Interviewer: A phenylalanine on a helix of RelE, an addiction module toxin from Burkholderiales, sits cupped by a nanobody's framework and CDR2 loop.

The target is: MTWNVVYFNDQVKREVFELPDGILASYLRLVDIMEEFGADLRMPHSRAMGDGLFELRPRGEEGIGRVFYCMHVNRQVVVLHSFVKKTQETPRNELSKARKRLKEVQRSKEVVRNG

The starting binder is: EVQLVESGGGLVQAGGSLRLSCAASGFTFSKYAMGWYRQAPGKQRVVVASIYTDGYTVYPDSVKGRFTISRDNAKNTVYLQMNSLKPEDTAVYYCAKKSWEGSITQYHWGQGTQVTVSS

Predicted starting complex, target first:
């Protein structure tokens, strides 16, 4: 049973791969776990944010990243938005951006092509 | 050149134990995730354990509680302790080095070691 991690668009993909090296390495580990062992991650690695939105929590020497994602048809994990967290609380603008993209993905019954 | 050499396979009765070893060379061992995979005849190669550079381990439900992956960075060696073996565990077991290129995991494989669990 295999999951595939894909990206909302090219900009989202670029922003994820521009995360600081330690945070990116942690993110890639979590992607490996989701793809090989199942996308149902739990705290402290992932947090459910409600309405089908989830948050990965990659940690590195540079700090804590946040990567918003959702689950979609055909066993896709769709990455919606990423940023480096500067406070304990998620800034409202980062969450709003992720939720807007979530709604766009949820309107479609077709697979996301930006993988 | 990356080299991974598995050892410790063999014939064992159900309920028994085996410990597999994988000697690694040709790369900076401590910087890469490692895994154990198995392949039964006519089936796909599937993961049975992963260990990451910080020591975090993951197992599928089929082996959780029975198999334990560990690593010794001083000896460039990864291990798989297999307890309470079942006939369904019969397979060729492969050690793997994991690396990433973009979002795609890249593997280097060993030659494999046969594990046979008899009733």
């Amino acid at each position: 049973m295999t999951w595939n991690v894909v990206y909302f668009n090219d900009q989202v993909k670029r922003e994820v791969f521009e995360l600081p090296d330690g945070i990116l390495a942690s993110y890639l580990r979590l992607v490996d776990i989701m793809e090989e062992f199942g996308a149902d991650l739990r705290m402290p690695h992932s947090r459910a944010m409600g309405d089908g939105l989830f948050e990965l929590r990659p940690r590195g020497e540079e700090g804590i990243g946040r990567v918003f994602y959702c689950m979609h048809v055909n066993r896709q994990v769709v990455v919606l938005h990423s940023f480096v967290k500067k406070t304990q609380e998620t800034p409202r603008n980062e969450l709003s951006k992720a939720r807007k993209r979530l709604k766009e993905v949820q309107r479609s019954k077709e697979v996301v092509r930006n993988g | 050149e990356v080299q991974l050499v598995e050892s410790g396979g063999g014939l064992v009765q159900a309920g028994g134990s085996l410990r597999l070893s994988c000697a690694a060379s040709g790369f900076t061992f401590s910087k890469y995730a490692m895994g154990w995979y198995r392949q039964a005849p006519g089936k796909q190669r599937v993961v049975v354990a992963s260990i990451y550079t910080d020591g975090y381990t993951v197992y599928p439900d089929s082996v959780k509680g029975r198999f334990t992956i560990s690593r010794d960075n001083a000896k460039n060696t990864v291990y798989l302790q297999m307890n309470s073996l079942k006939p369904e565990d019969t397979a060729v077991y492969y050690c793997a080095k994991k690396s990433w290129e973009g979002s795609i995991t890249q593997y280097h494989w060993g030659q494999g070691t046969q594990v046979t669990v008899s009733s």

How should we read the comparisons?

Designer: Structures and binding outcomes alike are computed, with nothing measured. Each candidate carries binder swaps and is compared with the parent, the best design so far. Numbering is sequential, without an antibody scheme.

Interviewer: What comes of valine 58 to isoleucine with lysine 98 to asparagine?

Designer: Computed binding goes down sharply, with no reliable pose. In the parent, Val58 rests on target Ile33 and Phe37, while Lys98 in CDR3 forms salt bridges with target Asp32 and Glu36. Losing that charge is a plausible cause, though neither swap is isolated.

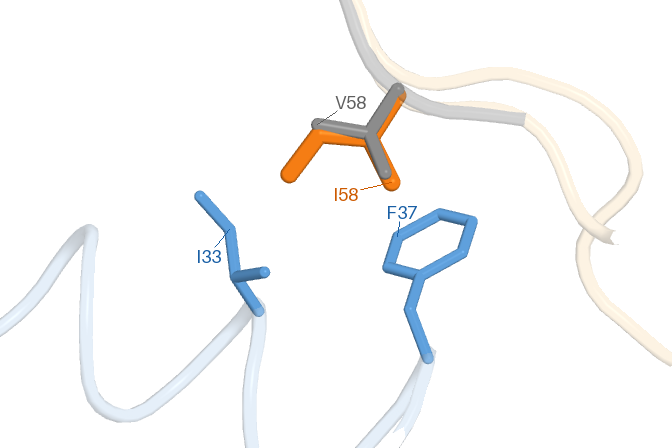
Valine 58 to isoleucine, overlaid on the parent's pose, with the old side chain gray, the new orange, and target Ile33 and Phe37 blue. Dashes in these pictures mark polar contacts in a single prediction; the discussion ignores those that don't recur across predictions.

Interviewer: And serine 103 to phenylalanine with threonine 105 to lysine, in CDR3?

Designer: The pair is predicted to be helpful and becomes the parent. Position 103 still meets target Phe17. Where Thr105 only grazes target Asp32, lysine forms a salt bridge, which probably suits this acidic helix.

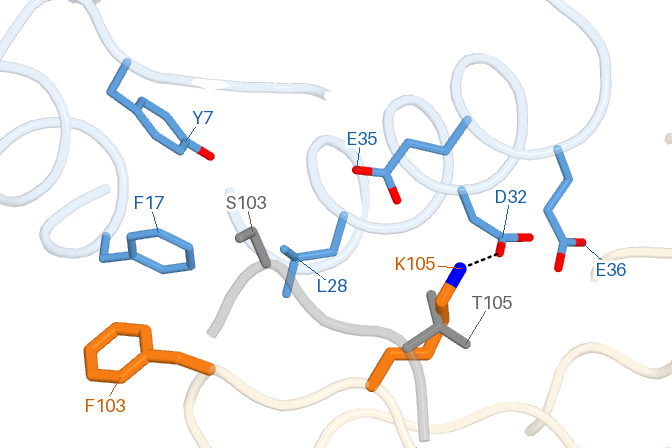
Serine 103 to phenylalanine and threonine 105 to lysine, near target Phe17 and Asp32.

Interviewer: Tryptophan 100 to histidine?

Designer: Computed binding holds level, so the parent stays. The smaller ring keeps tryptophan's contact with target Leu28 but loses Asp32, apparently at little cost.

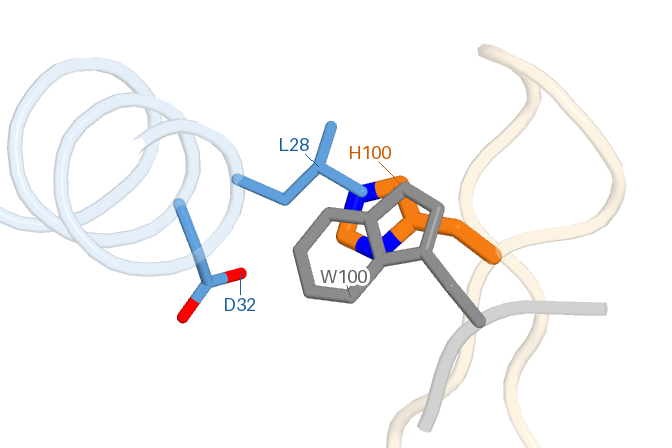
Tryptophan 100 to histidine, beside target Leu28 and Asp32.

Interviewer: Serine 50 to valine with lysine 105 to aspartate?

Designer: That is predicted to be very harmful, and no dependable pose emerges. The parent's Ser50 lies against target Phe37, and its Lys105 pairs with target Asp32. Aspartate there may be repelled, though valine could share the blame.

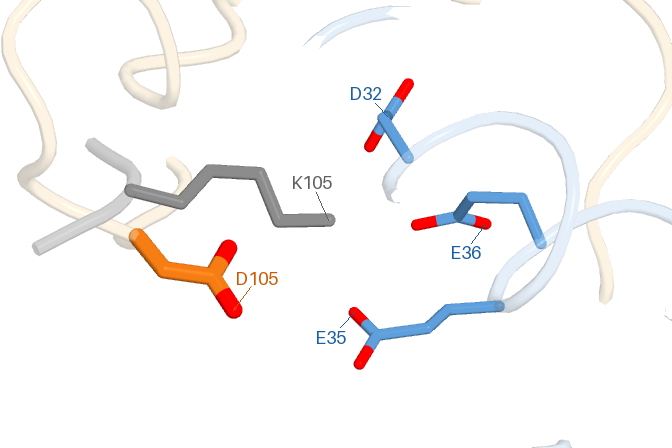
Lysine 105 to aspartate, with target Asp32, Glu35 and Glu36.

Interviewer: What about tryptophan 100 to arginine?

Designer: It is predicted to be harmless, but isn't kept. Arginine retains target Leu28 and trades packing against Asp32 for a salt bridge to Glu35. Binder Phe103 also reaches target Tyr7.

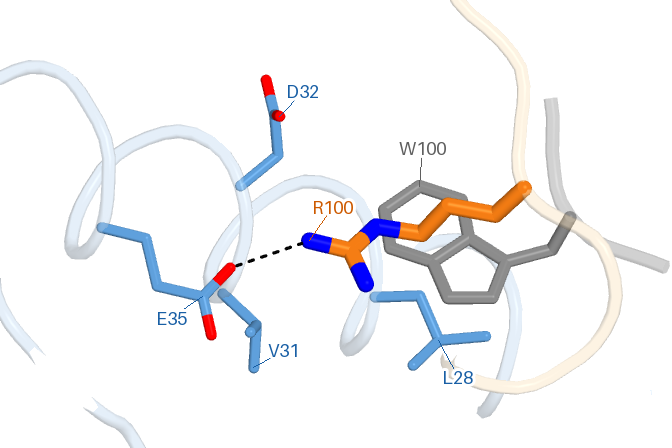
Tryptophan 100 to arginine, near target Leu28 and Glu35.

Interviewer: Tryptophan 100 to tyrosine with tyrosine 107 to isoleucine?

Designer: Computed binding is about the same, and the parent stands. Tyrosine covers target Leu28 and Asp32 as tryptophan does. Isoleucine gives up Tyr107's hydrogen bond to target Glu36, which seems dispensable.

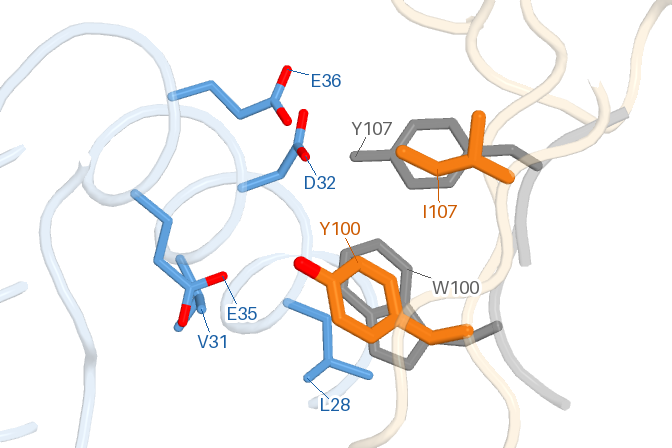
Tryptophan 100 to tyrosine and tyrosine 107 to isoleucine, with target Leu28, Asp32 and Glu36.

Interviewer: In CDR2, tyrosine 52 to leucine?

Designer: This swap is predicted to be neutral and is left behind. Tyrosine lies against target Arg29 and Ile33 and hydrogen-bonds to Asp32; leucine touches Ile33 and His45. New hydrogen bonds may compensate, from binder Asp54 to target His45 and from binder Tyr56 to the backbone of target Arg42.

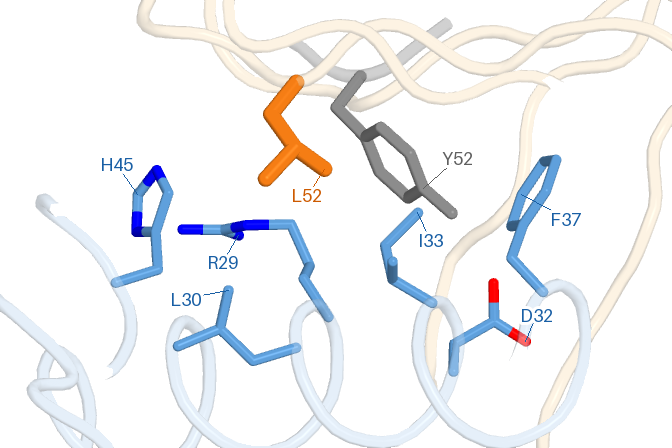
Tyrosine 52 to leucine, among target Arg29, Asp32, Ile33 and His45.

Interviewer: Tyrosine 52 to valine with tyrosine 107 to tryptophan?

Designer: Computed binding goes down. The short valine scarcely reaches target Arg29 and Ile33 and cannot hydrogen-bond to Asp32. Trp107 leans on target Asp32, and the bond to Glu36 is gone. Either swap could be responsible.

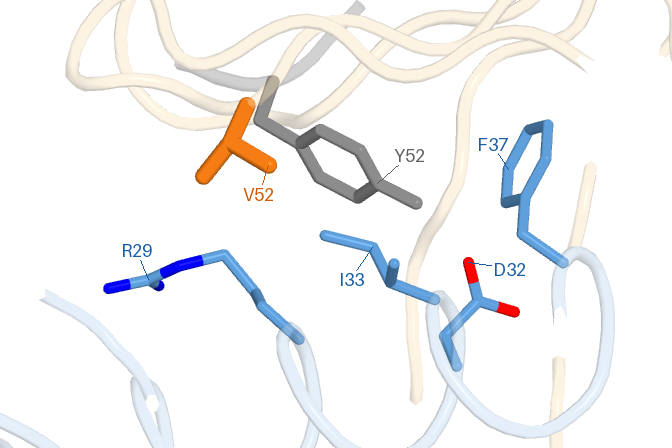
Tyrosine 52 to valine, near target Arg29, Asp32 and Ile33.

Interviewer: Tyrosine 56 to serine with lysine 105 to asparagine?

Designer: Together they are predicted to be harmful. Serine abandons tyrosine's packing against target Ile33 and His45, merely brushing Arg29. Asparagine has no lasting contact in place of the salt bridge to target Asp32, perhaps the greater loss.

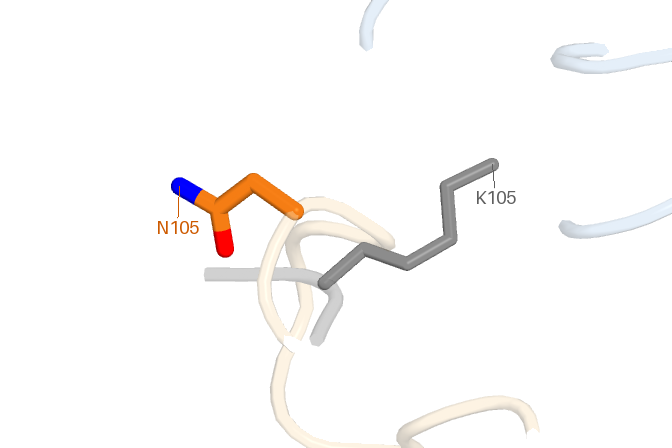
Lysine 105 to asparagine, with the parent overlaid on the new pose and no target residue near enough to draw.

Interviewer: Phenylalanine 103 to glycine?

Designer: Computed binding goes up, making this the parent. The ring's packing against target Phe17 disappears, and glycine only skims that area. Binder Trp100 now reaches Phe17, however, and binder Lys98 settles against target Asp32. Removing bulk may let the loop seat better.

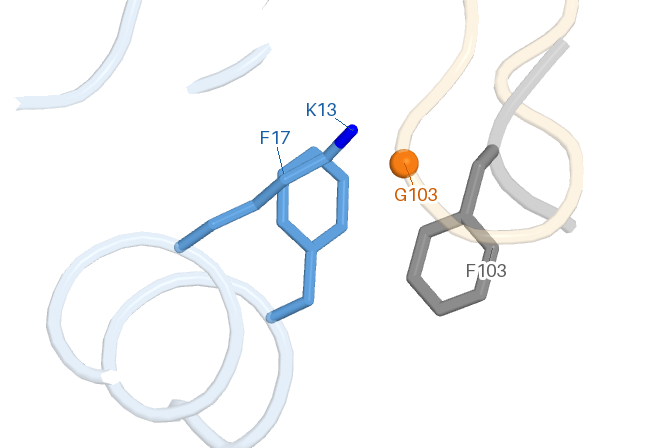
Phenylalanine 103 to glycine, beside target Lys13 and Phe17.

Interviewer: Tyrosine 52 to asparagine with tryptophan 100 to glutamate?

Designer: Predicted binding falls steeply, leaving no trustworthy pose. Both parent rings touch target Asp32, with tyrosine also covering Arg29 and Ile33, and tryptophan Phe17 and Leu28. Stripping that packing while adding negative charge near Asp32 probably hurts.

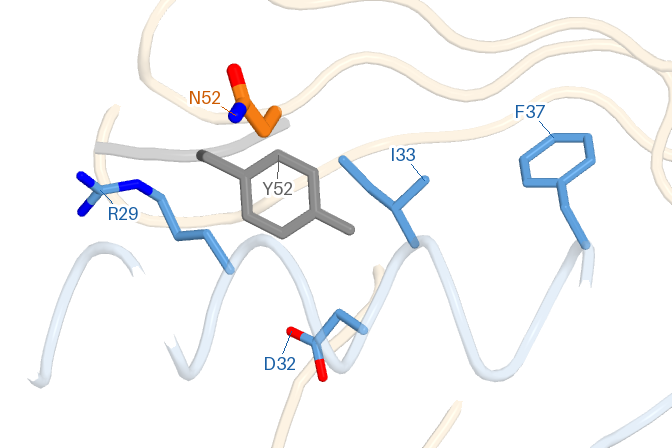
Tyrosine 52 to asparagine, with target Arg29, Asp32 and Ile33.

Interviewer: Aspartate 54 to leucine with glycine 103 to asparagine?

Designer: This candidate is predicted to bind far worse, and its placement is uncertain. Leucine cannot keep Asp54's salt bridge to target Arg29. Asparagine adds a polar group where glycine skims target Lys13 and Phe17. Their effects can't be separated.

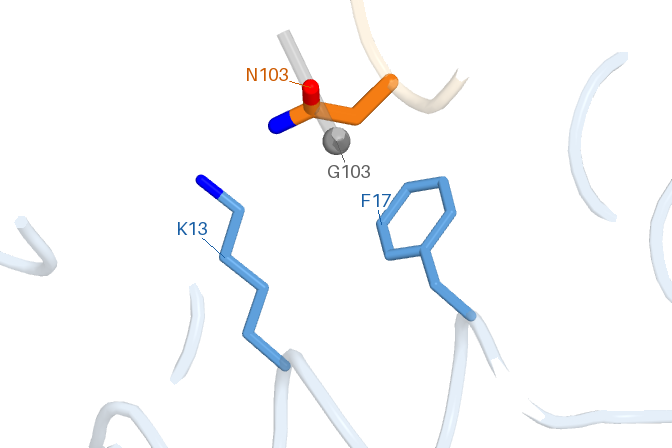
Glycine 103 to asparagine, near target Lys13 and Phe17.

Interviewer: Lysine 105 to tyrosine?

Designer: Computed binding goes down a long way. In this parent, Lys105 bridges to target Asp32, Glu35 and Glu36. Tyrosine instead rests on Asp32 and hydrogen-bonds to the backbone of target Leu28. As a lone swap, it strongly suggests this acidic cluster wants positive charge.

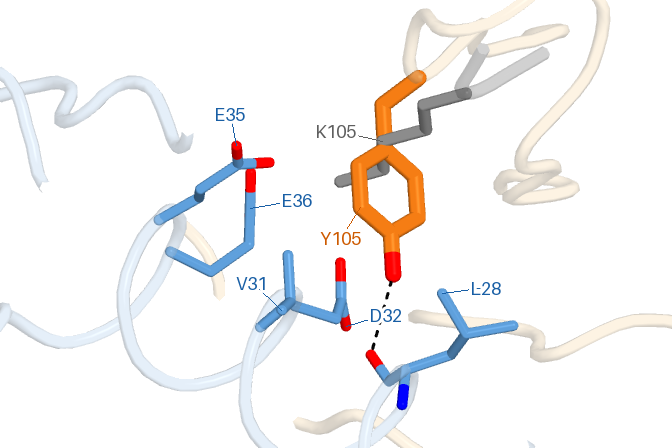
Lysine 105 to tyrosine, with target Leu28, Asp32, Glu35 and Glu36.

Interviewer: Tyrosine 56 to isoleucine with glycine 103 to leucine?

Designer: The combination is predicted to be helpful, and both carry forward. Position 56 loses its hold on target Ile33. Leucine, unlike glycine, nestles among target Tyr7, Lys13, Val16 and Phe17, while binder Trp100 leaves Phe17. Filling that largely hydrophobic patch is a likely reason, though leucine isn't tested alone.

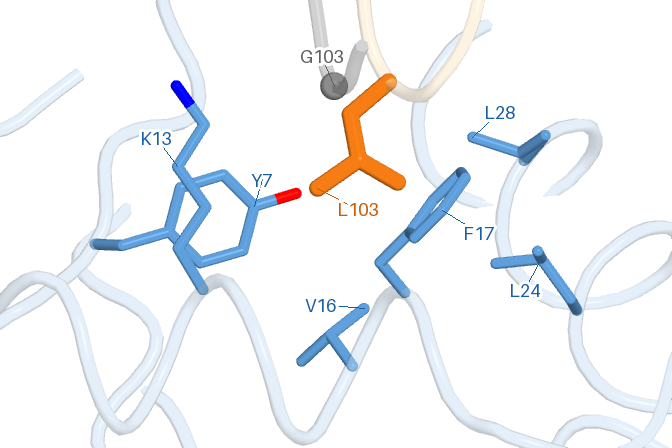
Glycine 103 to leucine, among target Tyr7, Lys13, Val16 and Phe17.

Interviewer: Tyrosine 107 to valine?

Designer: It is predicted to be harmless, with no gain, so tyrosine stays. Valine makes no steady contact in place of the hydrogen bond to target Glu36, and binder Lys105 loses its bridge to target Glu35. Neither link appears essential.

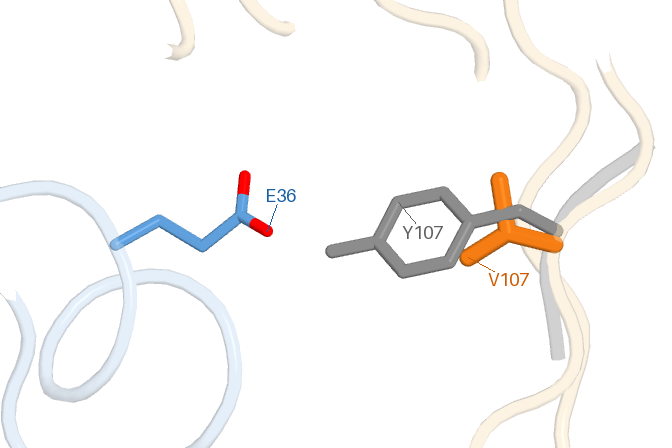
Tyrosine 107 to valine, beside target Glu36.

Interviewer: Tyrosine 52 to leucine with tryptophan 100 to tyrosine?

Designer: Computed binding drops heavily. Leu52 keeps target Ile33 and gains Pro44, but loses Arg29 and Asp32. Position 100 moves from target Leu28 and Asp32 to Arg29, and binder Leu103 loses much of its patch. Each swap is tolerated in an earlier parent, so perhaps together, or alongside Ile56 and Leu103, they let the binder slip.

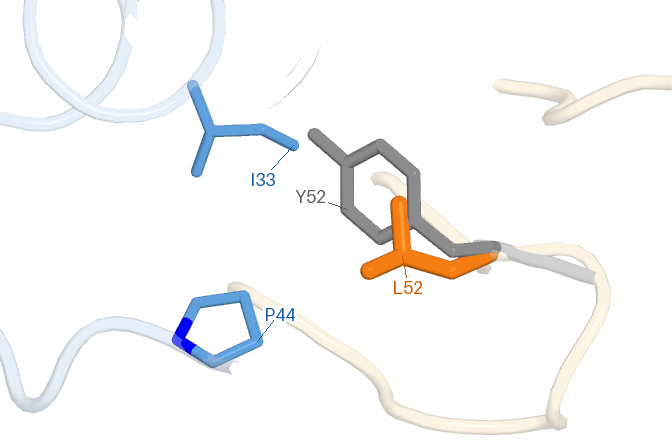
Tyrosine 52 to leucine, with the parent overlaid on the new pose near target Ile33 and Pro44.

Interviewer: Tyrosine 52 to leucine with leucine 103 to tryptophan?

Designer: These are predicted to be very harmful together. Leu52 retains only target Ile33. Trp103 leaves leucine's patch for target Leu24, Ala25 and Leu28, possibly because it is too bulky to fit.

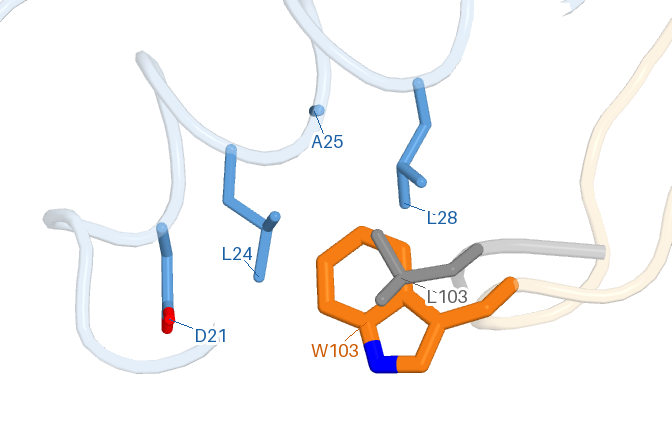
Leucine 103 to tryptophan, with the parent overlaid on the new pose near target Leu24, Ala25 and Leu28.

Interviewer: Tyrosine 52 to arginine with valine 58 to tyrosine?

Designer: Computed binding goes far down, without a credible pose. Arginine may be repelled by target Arg29, which Tyr52 lies against, and a large ring may crowd valine's place on target Ile33 and Phe37.

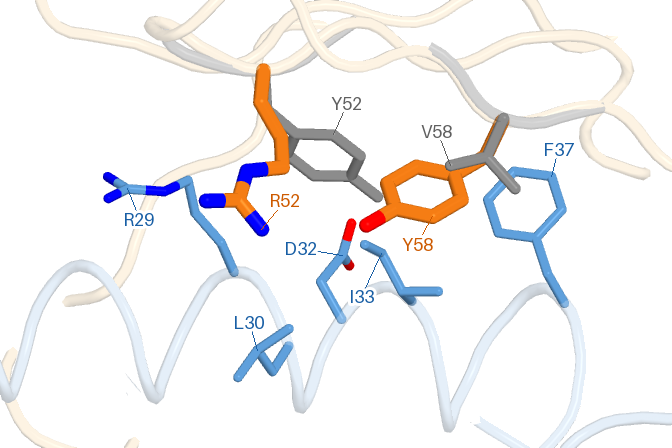
Tyrosine 52 to arginine and valine 58 to tyrosine, overlaid on the parent's pose near target Arg29, Ile33 and Phe37.

Interviewer: Which candidate ranks highest overall?

Designer: The one differing from the start by Ile56, Leu103 and Lys105. Its predicted binding is far better, and its modelled interface is moderately confident.

Its sequence is: EVQLVESGGGLVQAGGSLRLSCAASGFTFSKYAMGWYRQAPGKQRVVVASIYTDGITVYPDSVKGRFTISRDNAKNTVYLQMNSLKPEDTAVYYCAKKSWEGLIKQYHWGQGTQVTVSS

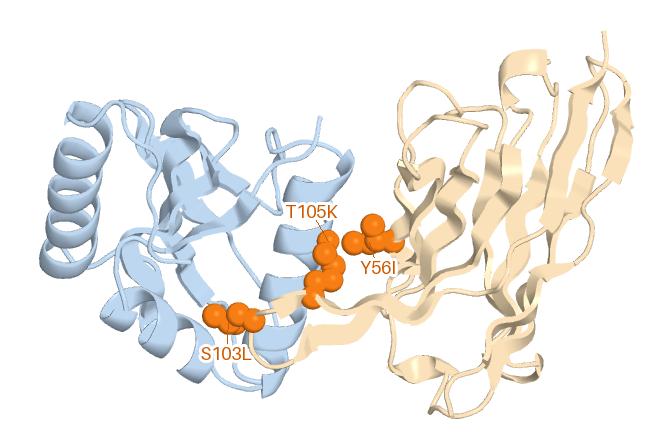
The final complex, target pale blue and binder pale orange, with side chains that differ from the start as orange spheres.

Interviewer: What does this target want from a binder?

Designer: The predictions favor positive charge facing target Asp32 and Glu36, most clearly Lys105 and probably Lys98. They favor a medium hydrophobic side chain at 103, beside target Phe17. Binder Tyr52 and Asp54 seem worth keeping against target Arg29, as do Val47, Ser50, Val58 and Pro60 around target Phe37, though that evidence comes from paired swaps or contacts alone. Binder position 100 accepts other rings or arginine, and 107 tolerates smaller hydrophobic residues. The predictions argue against acidic residues facing the acidic helix, bulky rings at 103, and assuming that separately harmless swaps stay harmless together.